# A Minibinder for a Nucleotidyltransferase Domain: Reading an Interface One Mutation at a Time

Begin with a tyrosine. It sits on a helix of the target, and its broad aromatic ring can rest against greasy side chains while its hydroxyl can still form a hydrogen bond. Around it lie two contrasting neighbourhoods: a helix carrying lysines, and strands and loops carrying aspartates. A binder for this site has to satisfy the ring and both kinds of charge.

The target is a polymerase beta nucleotidyltransferase domain-containing protein, from a family whose members transfer nucleotides. The binder is a 67-residue minibinder. Structures and outcomes here are all computed, not measured: each effect comes from comparing how a structure prediction model scores the interface before and after a change.

Target sequence: MNAVNLVRIKKIDDELIDYIARLVTEVIAPEKIIVFGSYAYGTPGKESDIDILVIVKESSLPRYKRSIPLYKELSGILIPKDLLVYTEDEIDEWSEVPQSFITTICKKGRVIYEKDKA

Starting binder sequence: QSLLEAFKKLIANKNFDEAGEFILRHKGRALILLDELGASDELQEKTHNEFRDLLEELREARAEAQQ

Computed backbone of the complex, before any changes:
Amino acid sequence: MNAVNLVRIKKIDDELIDYIARLVTEVIAPEKIIVFGSYAYGTPGKESDIDILVIVKESSLPRYKRSIPLYKELSGILIPKDLLVYTEDEIDEWSEVPQSFITTICKKGRVIYEKDKA
Amino acid sequence: QSLLEAFKKLIANKNFDEAGEFILRHKGRALILLDELGASDELQEKTHNEFRDLLEELREARAEAQQ
């Protein structure tokens, strides 16, 4: 897929999601990638954006900078995107708040990539 | 300013999908631009947090409308 073919695409499907997962792994070393929002728990056929949580083992960057390389890599996909990058420690910290936005993503989201355990 | 006013109007009219698309399109572009311009860490963090807060507002408004 390329940017010209993705202009004005409003349908999010498994092929696009698999492509996105591959691009993410080329830029960052994810432990897990989770799709949230309308594609994961919304009405079928009404998906209008791509909402992804990327979980990494650790990061030297503050949270507000971590997603910038992902936005740059995925800029050829013109569907609006919410790209979040959290560390495993931050996920564990949020797990103590059952109704938090992050914990809800982890419980209800759709896991599309998980790194193999050694 | 005009981006915030547009977002608030979409929320007030219950156009939640359009509000989300509007904010998310601007979020990615703003984060990339500020990084490329070498904006201060303070401005980058503030901008990131403002988009986060707007998206939270949208989620709350969407949930209320579904009651």

The tyrosine is Tyr71 of the target. In the starting model, Leu31 and Ile32 on the binder's helix 2 rest against it. Along the same helix, Lys27 pairs with target Asp82, Asp35 pairs with target Lys72, Leu24 lies over Asp49, Pro80, Lys81 and Asp82, and Glu21 hydrogen-bonds to Ser48. On helix 3, Asp41 pairs with target Lys65, while Gln44, Glu45 and His48 gather around target Tyr64. Arg59 reaches Phe101.

Each step below mutates the parent sequence, meaning the best design so far. A mutation is carried forward only if the result is predicted to be better.

## Step 1: I11L

The mutation I11L, on helix 1 of the binder, leaves predicted binding essentially unchanged, and the parent sequence stays as it is. Ile11 has no steady contact with the target, and neither does Leu11. The swap exchanges one greasy side chain for another of the same size, away from the interface, so a neutral result is unsurprising.

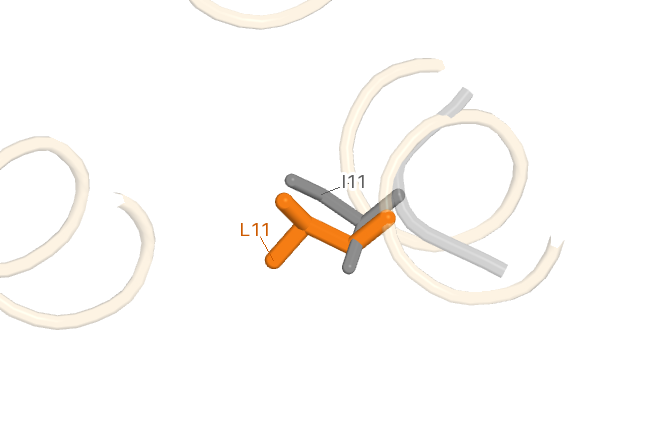
Close-up of I11L, with the old side chain in gray and the new one in orange; no target residue is close enough to be drawn. Only one of the repeated predictions is pictured each time, with dashes for its possible hydrogen bonds; only those that persist from model to model count as bonds in the text.

## Step 2: D41V and E45Y

Two helix 3 mutations, D41V and E45Y, are made together, and predicted binding is far weaker. The parent sequence is kept. Before the change, Asp41 forms a salt bridge with target Lys65 and Glu45 lies against Tyr64. Afterwards the model finds no placement it trusts, so there are no new contacts to read. Valine cannot pair with a lysine, which may matter here, but the pair alone cannot say which mutation does the harm.

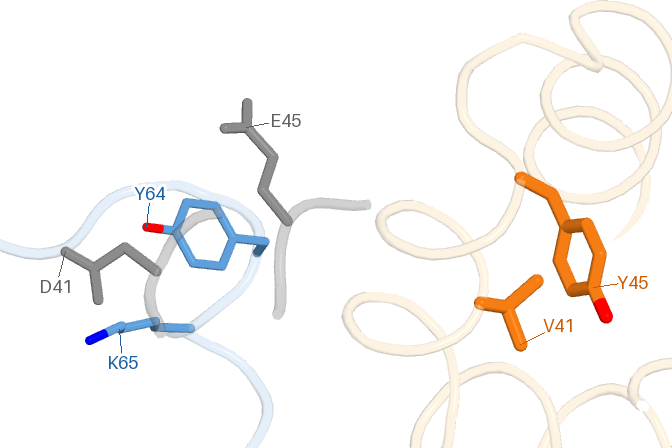
Close-up of D41V and E45Y, laid onto the earlier design's pose, with target residues Tyr64 and Lys65.

## Step 3: L24F and L31Y

L24F and L31Y, both on helix 2, give a much poorer predicted binder, and neither is carried forward. Leu24 covers target Asp49, Pro80, Lys81 and Asp82, and Leu31 rests on Tyr71. Both replacements are larger and aromatic, and the model no longer docks the binder with any confidence. Excess bulk is a plausible cause, though the two positions cannot be separated.

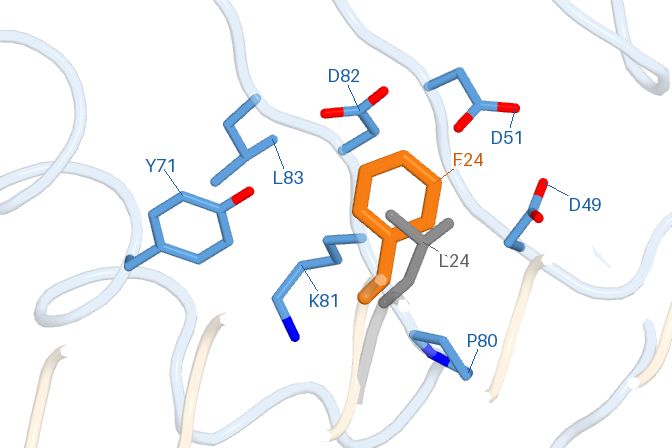
Close-up of L24F, laid onto the earlier design's pose, with target residues including Asp49, Tyr71, Pro80 and Asp82.

## Step 4: L24S and H48A

The mutations L24S on helix 2 and H48A on helix 3 are tried together. Predicted binding is far weaker, and the parent sequence remains. Leu24 gives up its broad coverage of Asp49, Pro80, Lys81 and Asp82 for a small polar serine, and His48 gives up its contact with Tyr64 for a mere methyl group. Both replacements are smaller, so lost contact surface is a fair inference, shared between the two. The resulting pose is not reliable enough to say more.

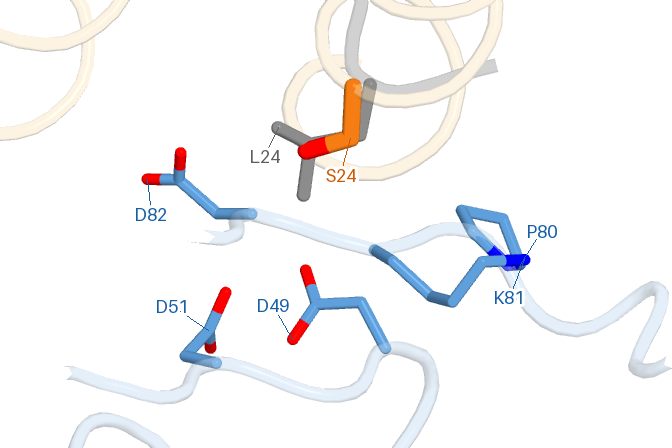
Close-up of L24S, laid onto the earlier design's pose, with target residues Asp49, Asp51, Pro80, Lys81 and Asp82.

## Step 5: K46A and H48Y

K46A and H48Y, two mutations on helix 3, produce a far poorer predicted binder, so the parent sequence stands. Lys46 has no steady target contact at the outset, while His48 touches Tyr64. In the new model the binder sits differently: Ala46 only grazes Trp94 and Val97, and Tyr48 holds nothing steadily. Because the whole pose changes, the contacts show the result of the failure rather than its cause, and neither mutation can be singled out.

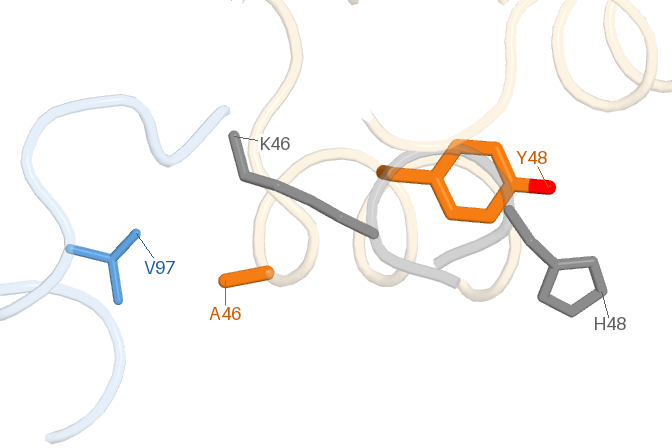
Close-up of H48Y and K46A, with the old binder laid onto the new pose and target residue Val97.

## Step 6: E21M and L24Q

With E21M and L24Q, both on helix 2, predicted binding drops sharply, and the parent sequence is retained. Glu21 hydrogen-bonds to target Ser48 and also leans on Pro80; methionine's side chain cannot make that hydrogen bond. Leu24 becomes a glutamine, which is polar but uncharged, beside Asp49 and Asp82. The model offers no dependable pose, so the blame stays divided.

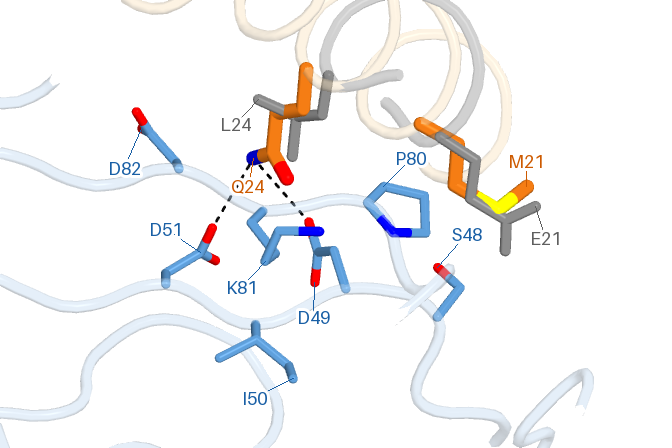
Close-up of L24Q and E21M, with target residues including Ser48, Asp49, Asp51, Pro80 and Asp82.

## Step 7: K27R

K27R, a single mutation on helix 2, is predicted to weaken binding severely and is not kept. Lys27 forms a salt bridge with target Asp82. Arginine carries the same positive charge, yet the model loses confidence in the complex. Charge alone evidently does not secure this position; arginine's larger, differently shaped end group may not suit the space, though no trusted pose exists to confirm it.

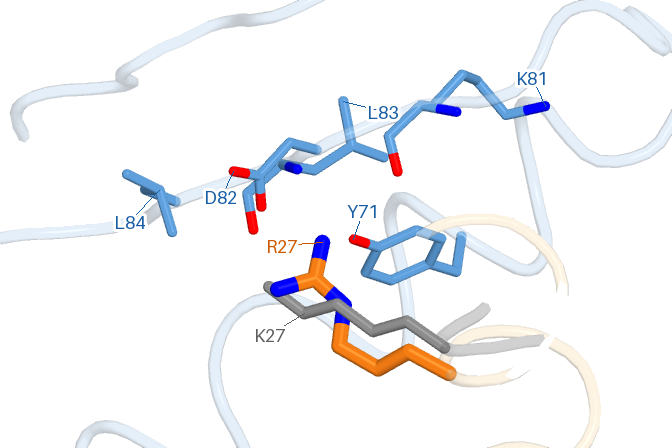
Close-up of K27R, laid onto the earlier design's pose, with target residues including Tyr71, Lys81 and Asp82.

## Step 8: K27N and D35V

K27N and D35V, both on helix 2, together yield a much poorer predicted binder. The parent sequence carries on. Two salt bridges are at stake: Lys27 with target Asp82, and Asp35 with target Lys72. Asp35 also touches Ile68. Neither asparagine nor valine carries a charge, so both pairings become impossible, a reasonable explanation for the loss of a credible pose. The share belonging to each mutation is unknown.

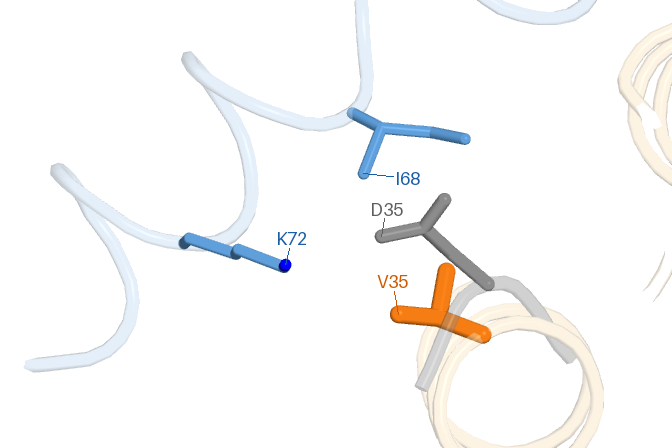
Close-up of D35V, laid onto the earlier design's pose, with target residues Ile68 and Lys72.

## Step 9: L31F

L31F changes one helix 2 residue, and predicted binding becomes far weaker. Leu31 stays in the parent sequence. The puzzle is that Leu31 rests on target Tyr71, and Phe31 does too. The listed contacts therefore do not explain the result. Phenylalanine's larger, more rigid ring may be awkward here, but that is only a guess.

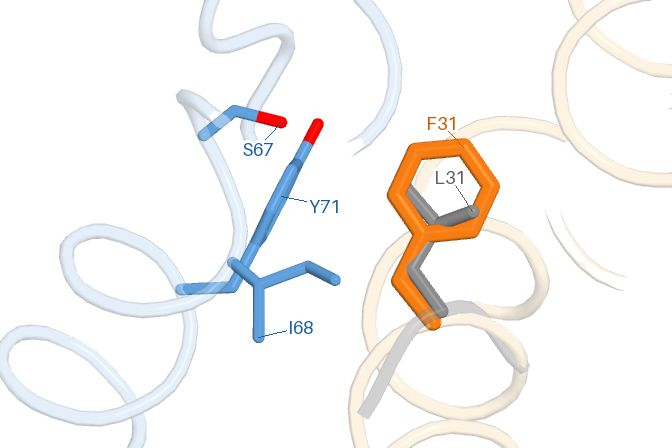
Close-up of L31F, with target residues Ser67, Ile68 and Tyr71.

## Step 10: E45Y

E45Y returns, this time alone on helix 3, and the predicted binding is about the same. The parent sequence is unchanged. Glu45 and Tyr45 both lie against target Tyr64, so an aromatic side chain can evidently replace an acidic one here. Elsewhere, binder Arg25 gains a side-chain hydrogen bond to the backbone of Leu78 and a contact with Pro80, with no visible benefit. This result also sheds light on step 2: since E45Y is harmless alone, suspicion there shifts towards D41V.

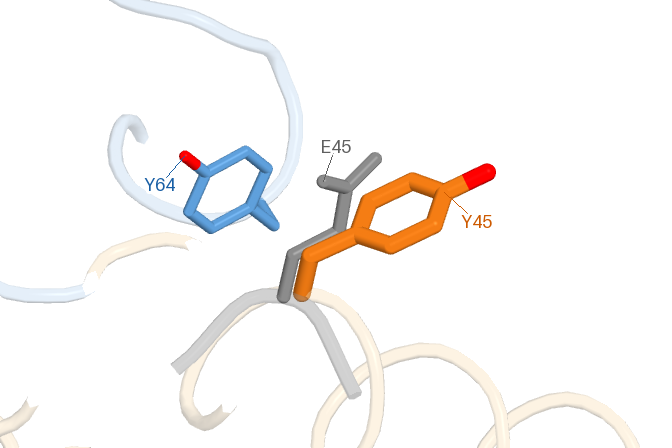
Close-up of E45Y, with target residue Tyr64.

## Step 11: Q44Y

Q44Y, one residue earlier on helix 3, makes a far poorer predicted binder, and Gln44 is kept. Gln44 also touches target Tyr64, so the contrast with its neighbour is instructive: a tyrosine is tolerated at 45 but not at 44. The model has no reliable pose for Tyr44. Its added bulk may be harder to accommodate at this position.

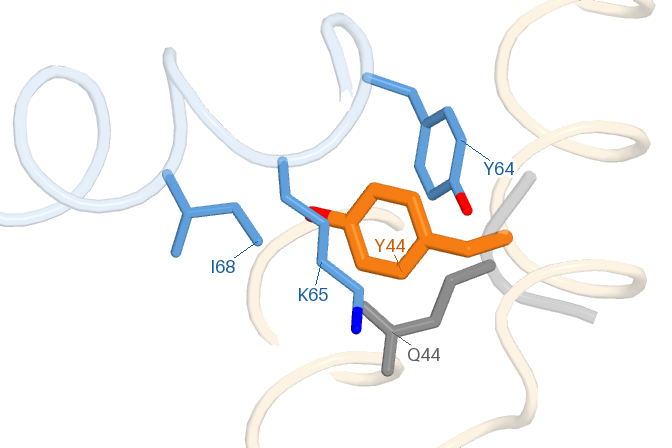
Close-up of Q44Y, with target residues Tyr64, Lys65 and Ile68.

## Step 12: I11L and E36D

I11L comes back, now joined by E36D on helix 2, and predicted binding is stronger. Both mutations enter the parent sequence. Leu11 still has no steady target contact. Glu36 makes only slight contact with target Lys72, whereas Asp36 forms a salt bridge with it, joining Asp35 in pairing with that lysine. Arg25 also gains its contacts with Leu78 and Pro80. Because I11L is neutral alone in step 1, and the same Arg25 contacts bring no gain in step 10, the new salt bridge is the likeliest source, though E36D is not tested by itself.

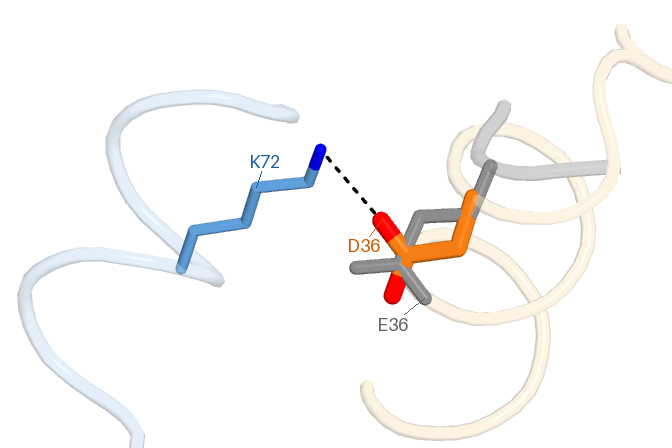
Close-up of E36D, with target residue Lys72.

## Step 13: L33A

L33A, on helix 2, gives a poorer predicted binder, a plain loss rather than a collapse. Leu33 stays. Neither leucine nor alanine at 33 has a steady contact with the target, so the interface does not explain the drop. The smaller side chain may weaken greasy packing within the binder itself.

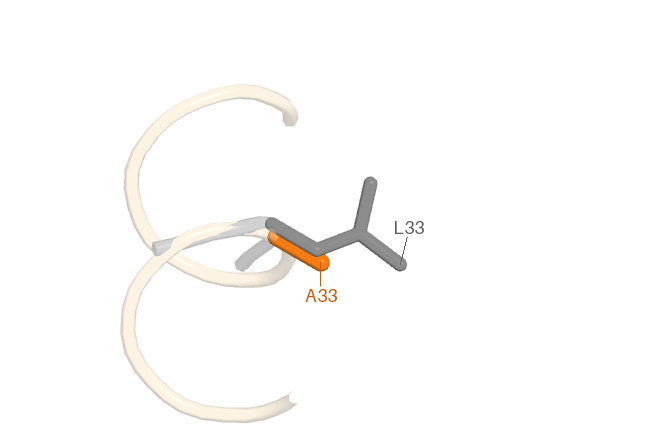
Close-up of L33A; no target residue is close enough to be drawn.

## Step 14: E21R and K27N

E21R and K27N, both on helix 2, leave predicted binding about level, so the parent sequence does not change. Arg21 touches target Ser48 and Pro80, where Glu21 in this parent touches only Pro80. Asn27 trades the salt bridge with Asp82 for a hydrogen bond to Tyr71. Meanwhile binder Arg52 forms a salt bridge with Asp82, and Arg25 loses its hydrogen bond to Leu78. Another positive residue now answers Asp82, which may offset the loss of Lys27's charge.

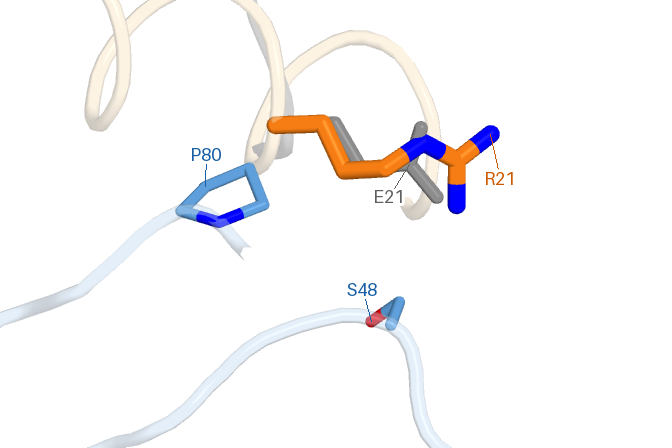
Close-up of E21R, with target residues Ser48 and Pro80.

## Step 15: D36E and Q44R

D36E on helix 2 and Q44R on helix 3 together make predicted binding far weaker, and both are dropped. Asp36 holds its salt bridge with target Lys72, and Gln44 lies against Tyr64; after the change no pose is trustworthy. D36E alone would simply restore the step 1 sequence, which is predicted to match the start. So large a fall therefore points mainly to Arg44, whose positive charge arrives near target Lys65.

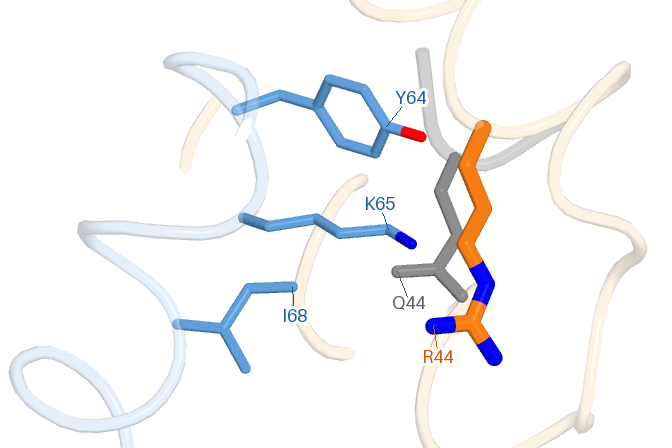
Close-up of Q44R, with target residues Tyr64, Lys65 and Ile68.

## Step 16: K27E

K27E reverses the charge at a helix 2 position, and the result is a much poorer predicted binder. Lys27 remains in the parent sequence. Where lysine pairs with target Asp82, glutamate places a negative charge close to another negative charge, and the pose shifts. Repulsion is the natural inference.

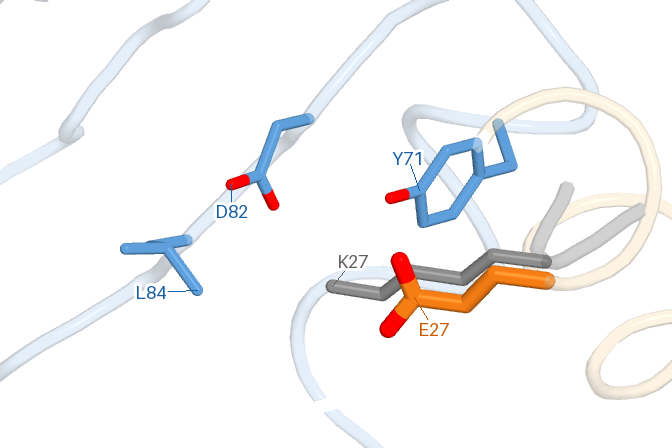
Close-up of K27E, with target residues Tyr71, Asp82 and Leu84.

## Step 17: L24K

L24K, a single mutation on helix 2, gives a better predicted binder and joins the parent sequence. Lys24 still covers target Asp49, Pro80, Lys81 and Asp82, as Leu24 does, and adds salt bridges with Asp49 and Asp51. Lys27 now touches Tyr71 as well, while Arg25 loses its contacts with Leu78 and Pro80. A long side chain with a positive end plausibly suits this spot because it keeps the coverage and also answers the acidic pair.

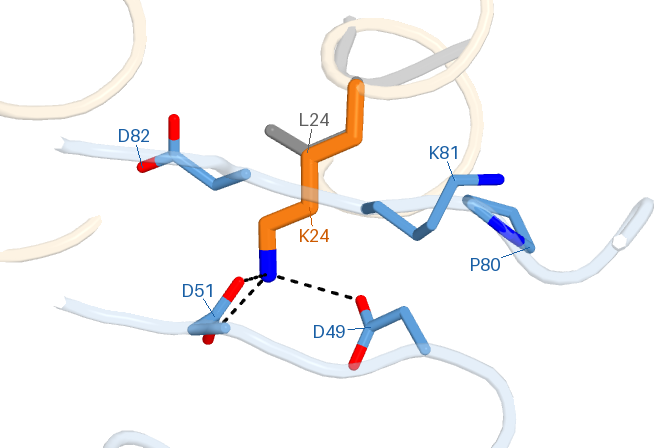
Close-up of L24K, with target residues Asp49, Asp51, Pro80, Lys81 and Asp82.

## Step 18: K24W and D41N

K24W on helix 2 and D41N on helix 3 are combined, and predicted binding is far weaker. The parent sequence keeps Lys24 and Asp41. Tryptophan has bulk but no charge for target Asp49 and Asp51, and asparagine is a neutral stand-in for the aspartate that pairs with Lys65. Charge is lost at both ends of the interface, which fits the failure without dividing it between the mutations.

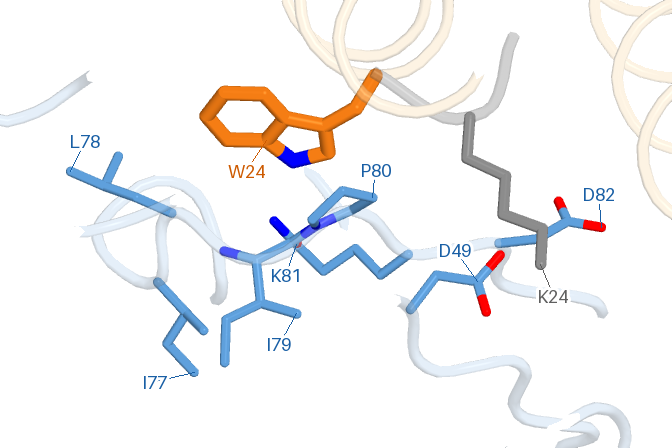
Close-up of K24W, laid onto the earlier design's pose, with target residues including Asp49, Pro80, Lys81 and Asp82.

## The final design

The best design is the parent sequence that emerges from step 17. It carries I11L, L24K and E36D, and it is a better predicted binder than the start.

Final binder sequence: QSLLEAFKKLLANKNFDEAGEFIKRHKGRALILLDDLGASDELQEKTHNEFRDLLEELREARAEAQQ

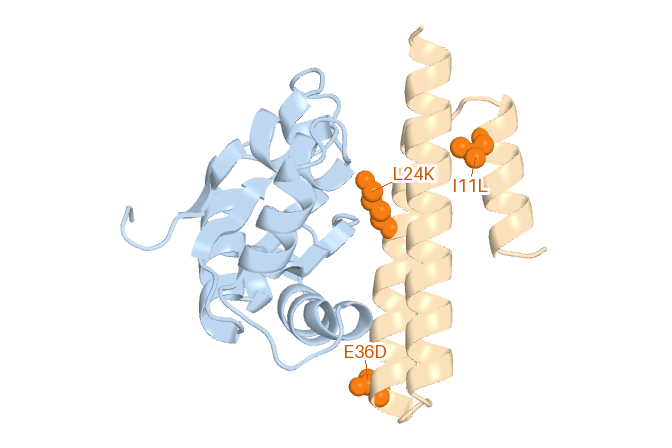
The whole final complex, with the target in pale blue, the binder in pale orange and the side chains that differ from the start as orange spheres.

## What this target wants from a binder

The predictions favor a binder whose charges mirror the target's. Facing the acidic side, they favor lysine at 24, long enough to lie over Pro80 while reaching Asp49 and Asp51. They also favor lysine at 27 for Asp82. Arginine and glutamate each fail there alone; asparagine is tolerated once, alongside E21R and a new salt bridge from Arg52.

Facing the basic helix, the predictions favor aspartates: 35 and 36 for Lys72, and 41 for Lys65. The evidence is indirect, since every mutation at these positions is tested with a partner, but each uncharged replacement at 35 or 41 belongs to a failed pair.

In the middle, Tyr71 favors leucine at 31, where phenylalanine fails despite touching the same residue. Around Tyr64, position 44 favors glutamine and does poorly with tyrosine, and probably with arginine. Position 45 is more forgiving, accepting glutamate or tyrosine. His48 is best left alone for now, as it changes only within failed pairs. Ile32 and Arg59 also make contacts, but they are never tested.

The things to avoid are a negative charge facing Asp82, added aromatic bulk at 31 or 44, and trimming Leu33, which matters even though it never steadily touches the target. The broader lesson is that a preserved contact, or a preserved charge, does not guarantee a preserved prediction: L31F keeps the first, K27R keeps the second, and both fall far.